Our target is the lasso peptide biosynthesis B2 protein from Xanthomonadaceae: MQKPLGHYTEVVAIVLAAKLRLELLPFAQVLDRVARGRRSAGVWNASSPAPEEDRLIRAAAVFRQVRLFVPVGMRCLIDSLALVKFLQKRKLHANIVFGVAIDPFSAHCWVQAGDLVLNDTLGNVASHIPIRVV

Our starting binder is a nanobody, numbered sequentially along its chain: QVQLQESGGGLVQAGDSLRLSCTTSGSLFRLPNMGWFRQAPGEEREFGASITSRGRTEYADSVKGRFTISRDNAKNTVYLQMNSLKAEDTAVYYCAARLRTVVEPYPPYRYWGQGTQVTVSS

Predicted complex (target, then binder):
């Protein structure tokens, strides 16, 4: 009962901060903060140990479960920024991927670590052509 | 779009070795989970081997010990080293790729190459 709510305050704060930054700062600055937070946590590479992947999976699951109870509308960009921040606080690395679909036009983003998508279905991801990674 | 291009197929004799390569292009960020499949004439496509972006491998029982999958992330390339080839290894070999997600178990391979023919004669 209490496990999803144990992170509630933290997730609310992160989501609200992401929302406010998007409203108040130039988009380029918001993305730069993501990149700076990644650098301070060290360098990920393809030879990273497998236990980091297990931690990524668990942390993303916790965030997703708690996020359902946060009374802020779900939006791919806010949620992707928030998830990346939640992971960075746990010294876990992931990227935000921005993609587009062209018939009809659609813009979407998601969080990905290596080949693992953390906050979306593969149907949604596969329907968009990736154009930028932060 | 993710594009996969196989190379290295050809005609060899039983007992020979052959190395297949699969180069990805248009991939946005990181090499996805990559696999090699094969399809003999009149048969369904079957799994051969796979490798994750972090290098973990899996093999079908029919090729374990004879085939080795590896990857070079700097070149966006996955290799299949095939040793001790047998006539029954004759097939079109396909490179395939998928991403994984925490919200879906066992996602399908969504990206496929055109295939490369491997023919093993006696």
């Amino acid at each position: 009962m209490q496990k999803p709510l144990g992170h509630y305050t933290e997730v609310v704060a992160i989501v609200l901060a992401a929302k406010l930054r998007l409203e108040l700062l130039p988009f380029a600055q918001v993305l730069d903060r993501v990149a700076r937070g990644r650098r301070s946590a060290g360098v990920w590479n393809a030879s990273s140990p497998a236990p980091e992947e297990d931690r990524l999976i668990r942390a993303a699951a916790v965030f997703r479960q708690v996020r359902l109870f946060v009374p802020v509308g779900m939006r791919c960009l806010i949620d992707s920024l928030a998830l990346v921040k939640f992971l960075q606080k746990r010294k876990l690395h992931a990227n935000i991927v921005f993609g587009v679909a062209i018939d009809p036009f659609s813009a979407h983003c998601w969080v990905q670590a290596g080949d693992l998508v953390l906050n979306d279905t593969l149907g949604n991801v596969a329907s968009h052509i990736p154009i930028r990674v932060v | 779009q993710v594009q996969l291009q196989e190379s290295g197929g050809g005609l060899v004799q039983a007992g020979d070795s052959l190395r297949l390569s699969c180069t990805t292009s248009g991939s946005l960020f990181r090499l996805p989970n990559m696999g090699w499949f094969r399809q003999a004439p009149g048969e369904e496509r079957e799994f051969g081997a796979s490798i994750t972006s972090r290098g973990r491998t899996e093999y079908a029982d029919s090729v374990k010990g004879r085939f080795t999958i590896s990857r070079d992330n700097a070149k966006n390339t996955v290799y299949l080293q095939m040793n001790s080839l047998k006539a029954e290894d004759t097939a079109v070999y396909y490179c395939a790729a998928r991403l994984r997600t925490v919200v879906e178990p066992y996602p399908p391979y969504r990206y496929w190459g055109q295939g490369t023919q491997v023919t093993v004669s006696s």

Nothing here is measured; every structure and outcome is a prediction.

The first trial changes the binder's N to Y at position 33, R to T at 100 and V to T at 102. Predicted binding moves downward from the starting design, our reference until something beats it. Originally, N33 in CDR1 hydrogen bonds to target D115. In CDR3, R100 forms salt bridges with target E53 and D115, and V102 rests against target I57, L116 and L118. The mutant cannot be placed reliably, and no single mutation can be blamed.

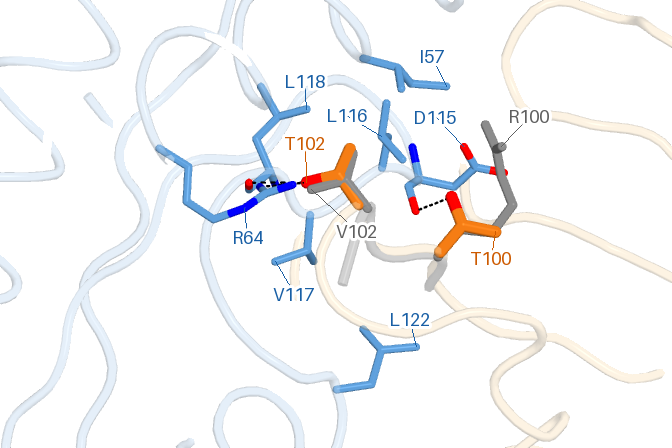
V to T at 102 and R to T at 100, with old side chains gray, new ones orange and target residues, including I57 and D115, blue. The close-ups each come from a single predicted structure, whose polar contacts are dashed; the text counts only contacts that most of the models share.

Next come L to F at position 28, R to G at 30 and V to L at 103, which together make a better predicted binder. In CDR1, F28 touches only target P130, where leucine spanned P130 to V133, and G30 gives up target W44 and G114. In CDR3, L103 reaches target R64 and D120, where valine had no lasting contact. The longer reach may help, though it is not tested alone. All three mutations enter the reference.

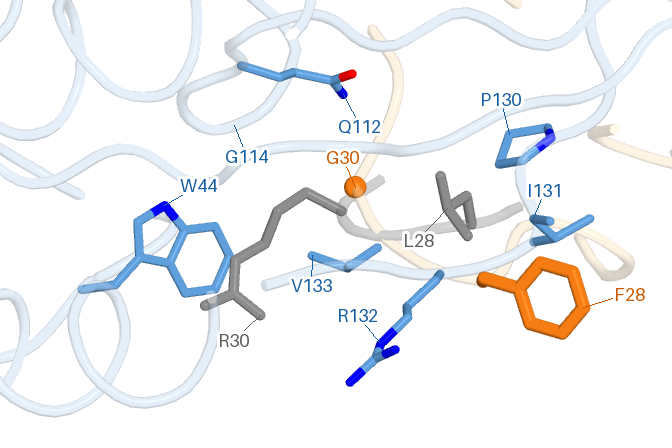
L to F at 28 and R to G at 30, with target W44, G114 and P130 to V133.

The binder bearing L to H at position 99, T to D at 101 and L to H at 103 is expected to stick worse than the reference. H99 still meets target D115, but D101 trades threonine's hydrogen bonds to the target backbone at V117 and D120 for one at L122. H103 only grazes target R64, and binder V102 loses target I57. Looser CDR3 packing may be the cost.

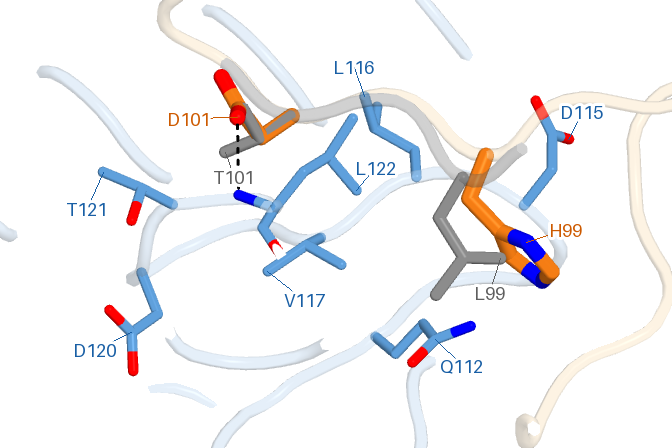
T to D at 101 and L to H at 99, with target D115, V117 and L122.

With F to Y at position 29, R to Q at 54 and T to V at 101 in place, predicted binding is about the same. Residue 29 exchanges target N95 for P130 while keeping V133, and Q54 in CDR2 meets target P49. V101 loses threonine's hydrogen bonds but adds contact with target T121. We keep the reference.

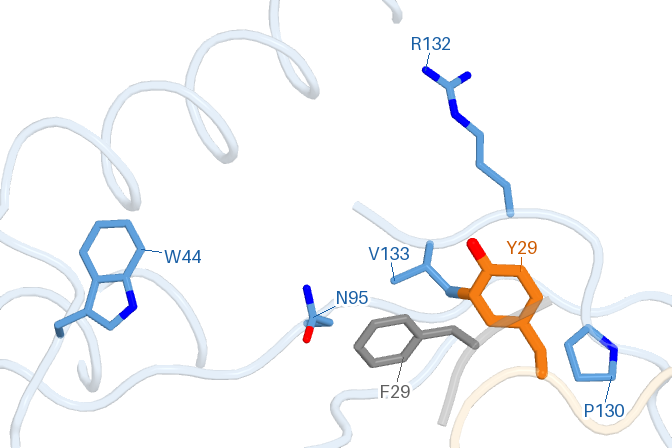
F to Y at 29, with target N95, P130 and V133.

After R to W at position 100, modelled binding falls below the reference. Tryptophan preserves the backbone hydrogen bonds to target D115 and V117 and the contact with L116, but loses both salt bridges. That suggests the target's acidic E53 and D115 want a positive charge, which bulk cannot replace.

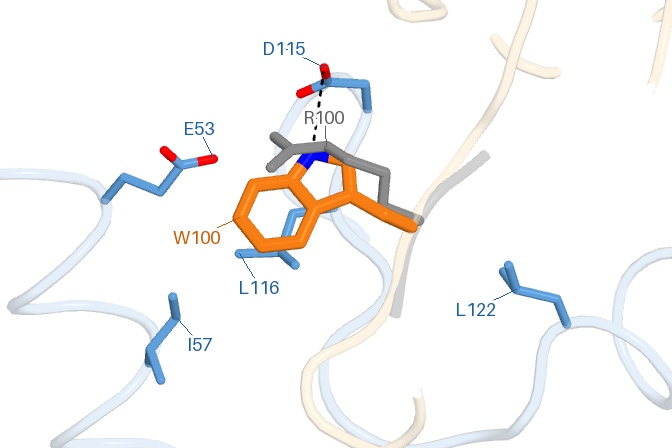
R to W at 100, with target E53, D115 and L116.

Changing R to H at position 100 makes a far poorer predicted binder than the reference. Histidine is shorter than arginine and mostly neutral, so it probably cannot bridge target E53 and D115, although there is no dependable structure to check.

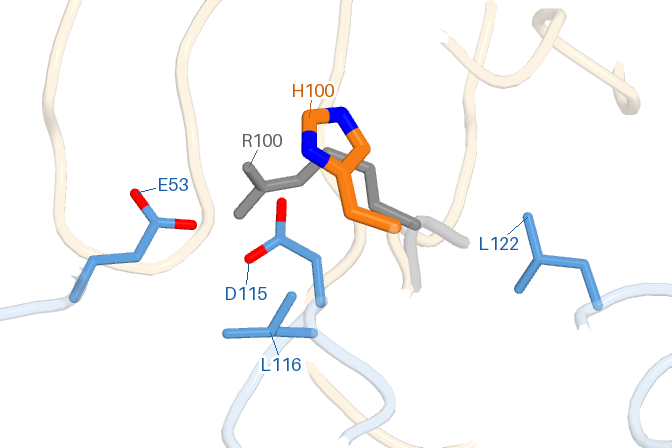
R to H at 100, with target E53 and D115.

The binder bearing T to K at position 101 is predicted to stick worse than the reference. Lysine stays against target V117 and L122 without threonine's hydrogen bonds, and binder L103 loses target R64. Valine also lacked those bonds in a trial that came out even, so lysine's length or charge may be the trouble.

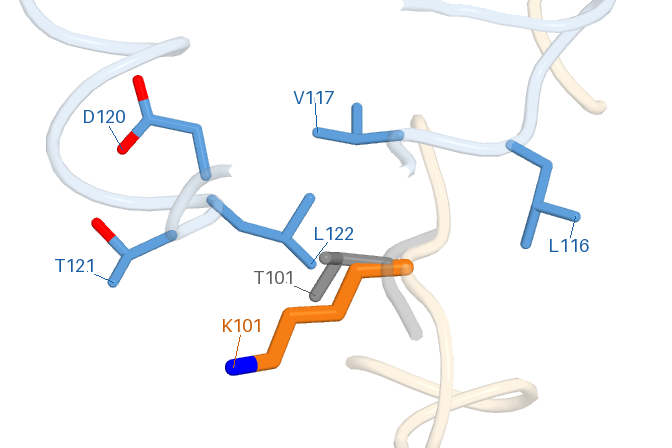
T to K at 101, with target V117, D120 and L122.

With F to L at position 28, L to E at 99 and E to T at 104, the model expects far worse binding and finds no reliable arrangement. In the reference, F28 touches target P130, L99 lies against target D115, and E104 hydrogen bonds to the backbone of target L122. Glutamate beside that aspartate could be repelled, but this trial cannot separate the three mutations.

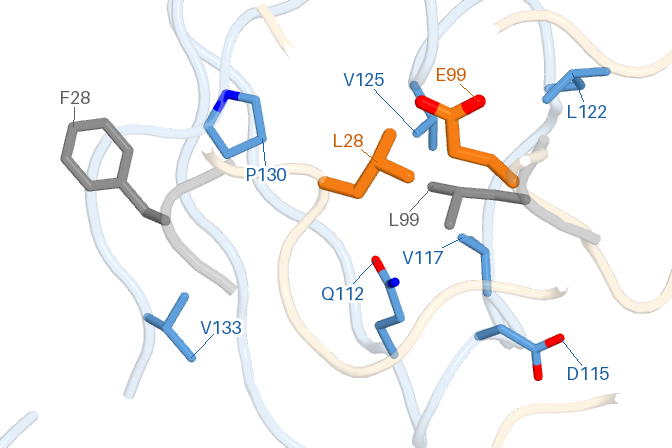
L to E at 99 and F to L at 28, with target D115 and P130.

Now take T to I at position 101, L to I at 103 and P to M at 107. Computed binding moves neither up nor down. I101 gives up hydrogen bonding but stays against target V117 and L122, both isoleucines add target T121, and M107 touches target L122 as proline did. These hydrophobic replacements seem tolerated, and the reference stands.

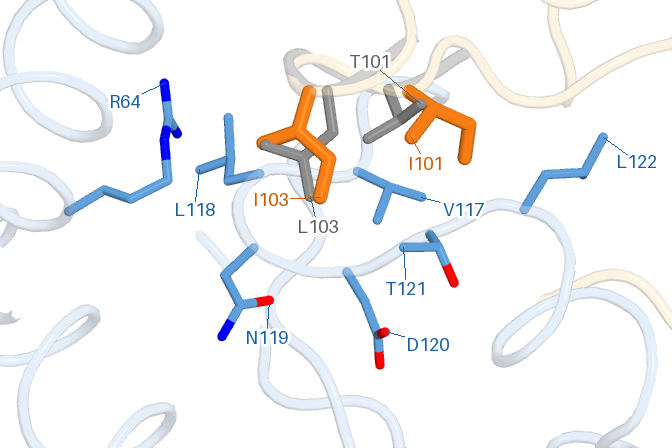
T to I at 101 and L to I at 103, with target R64, T121 and L122.

On its own, T to V at position 101 makes a predicted binder roughly equivalent to the reference. Valine replaces threonine's hydroxyl with a methyl, losing the bonds to target V117 and D120 while adding contact with T121. Either those bonds matter little or the packing compensates. We keep threonine.

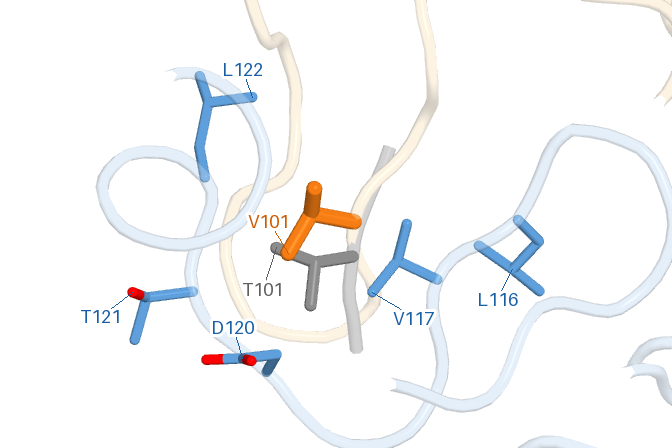
T to V at 101, with target V117, D120 and T121.

The binder bearing F to N at position 29 sticks about as well as the reference, according to the model. The ring's contacts with target N95 and V133 give way to contacts with V97 and P130, and the residue's backbone hydrogen bonds to target Q112. Binder L31 gains a backbone bond with target D115, perhaps offsetting the lost ring.

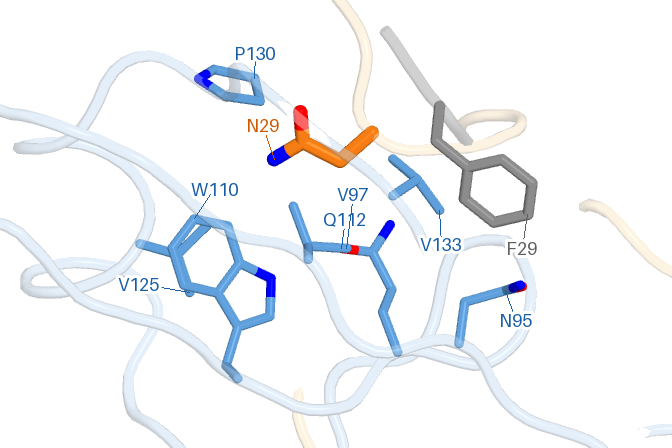
F to N at 29, with target V97, Q112 and P130.

With F to P at position 29, predicted binding again stays about level. Proline likewise leaves target N95 and V133 for P130 and Q112, and binder L31 gains the same bond. An aromatic side chain therefore looks dispensable here, but neither mutation is carried forward.

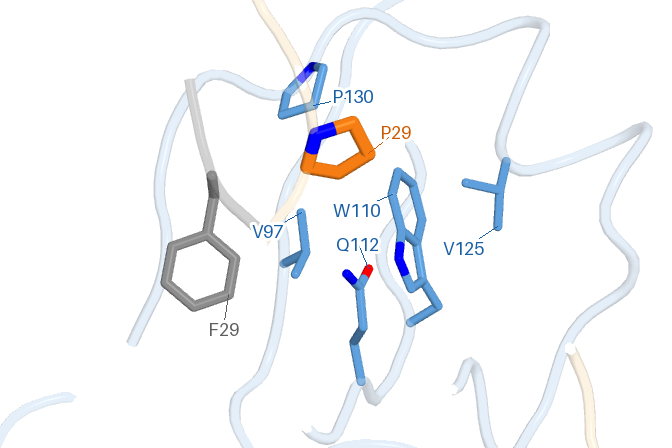
F to P at 29, with the old binder laid onto the new pose beside target Q112 and P130.

After R to Y at position 54, modelled binding moves upward. Arginine only brushed the target, whereas tyrosine settles against target W44, P49, E52, E53 and L56, and its backbone bonds with that of target A50. Binder R56 gains a salt bridge to target D54, although CDR3 loses some contacts. A broad ring apparently suits this partly hydrophobic patch better than a flexible charged chain. This becomes the reference.

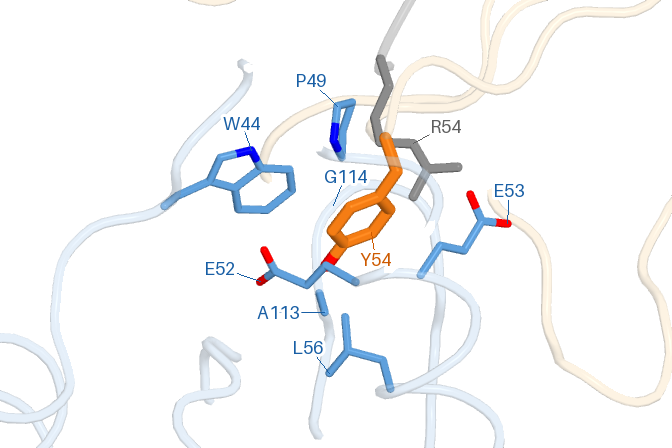
R to Y at 54, with target W44, P49, E53 and L56.

Together, Y to S at position 54, L to V at 99 and T to S at 101 make a poorer predicted binder than the reference. S54 keeps only target P49, and V99 scarcely reaches leucine's partners, target Q112, D115 and V117. S101 loses contact with target V117 but bonds to the backbone of D120. Lost packing at 54 and 99 is a reasonable suspect, even though binder V102 recovers contacts.

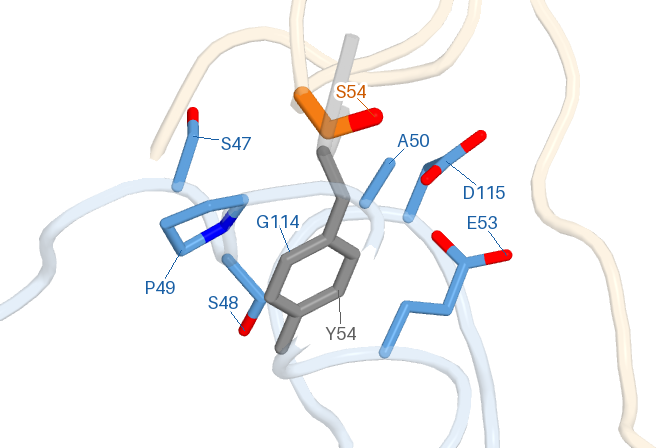
Y to S at 54, with target P49, A50 and E53.

The binder bearing S to I at position 53, R to K at 56 and R to G at 100 is expected to stick far worse. In the reference, S53 hydrogen bonds to target D115, while the two arginines between them pair with target E53, D54 and D115. The mutant has no trustworthy placement. Losing R100 fits the earlier declines, but the other mutations may contribute.

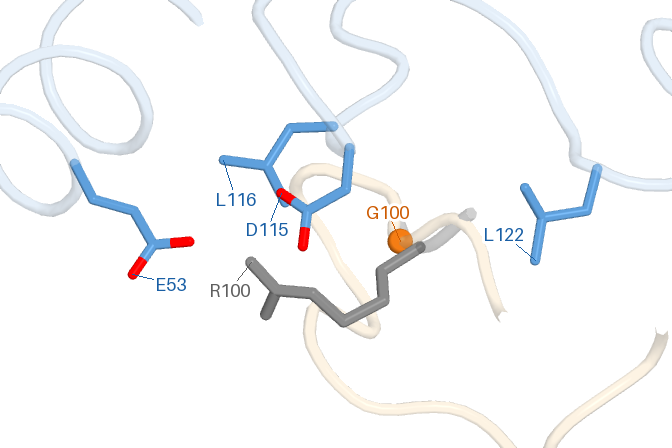
R to G at 100, with target E53 and D115.

With P to L at position 32, T to S at 101 and Y to P at 106, the model expects better binding than the reference. S101 trades packing against target V117 for a hydrogen bond to the backbone of D120. Residue 32 still only skims target D115, and neither residue at 106 makes lasting contact. Elsewhere, binder F28 gains target I131, R132 and V133, while binder Y54 loses target E52 and E53. Removing one proline and adding another may reshape the loops, but the contacts do not settle the cause. All three join the reference.

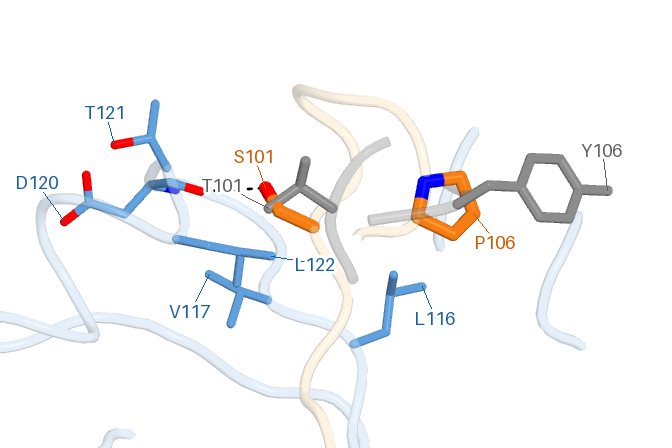
T to S at 101 and Y to P at 106, with target V117, D120 and L122.

After N to T at position 33, predicted binding drops far below the reference. Both residues touch and hydrogen bond to target D115, so the local contacts do not explain it. Binder S53 loses its backbone's bond to that aspartate, and binder F28 loses target I131 and R132, hinting that the branched threonine shifts the surrounding loops.

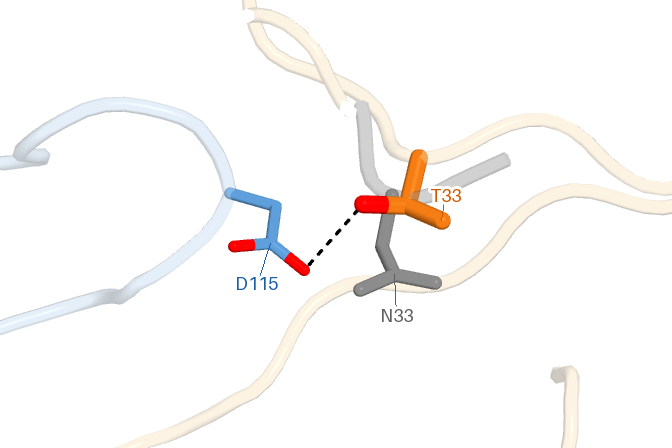
N to T at 33, with target D115.

The best design is thus the reference carrying F28, G30, L32, Y54, S101, L103 and P106. It has a confidently modelled interface and is predicted to bind far better than the start: QVQLQESGGGLVQAGDSLRLSCTTSGSFFGLLNMGWFRQAPGEEREFGASITSYGRTEYADSVKGRFTISRDNAKNTVYLQMNSLKAEDTAVYYCAARLRSVLEPPPPYRYWGQGTQVTVSS

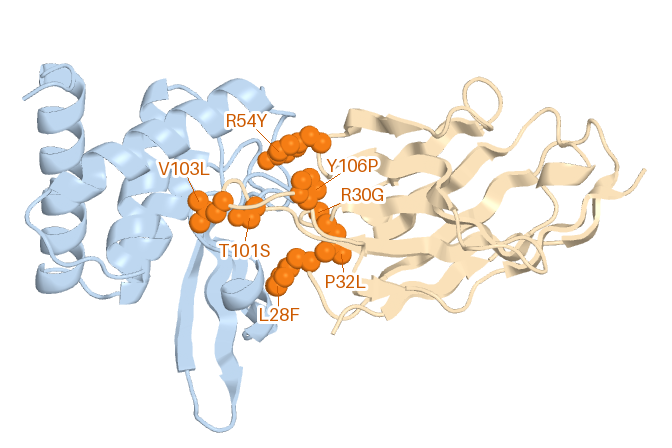
The final complex, with the target pale blue, the binder pale orange and side chains that differ from the start as orange spheres.

So what does this target want? The predictions favor a binder organized around target D115, with N33 and S53 supplying hydrogen bonds and R100 a positive charge that also reaches target E53, alongside binder R56. They favor tyrosine at 54, which ends up against target A50, P51, A113 and G114. With less direct evidence, they favor hydrophobic side chains at 28, 102 and 103, facing target P130 to V133, L116 and L118, and R64 and D120, respectively. Binder position 29 is permissive, and 101 accepts small or branched uncharged residues. The predictions argue against replacing R100, putting threonine at 33 or lysine at 101, and, more tentatively, adding negative charge at 99 or 101.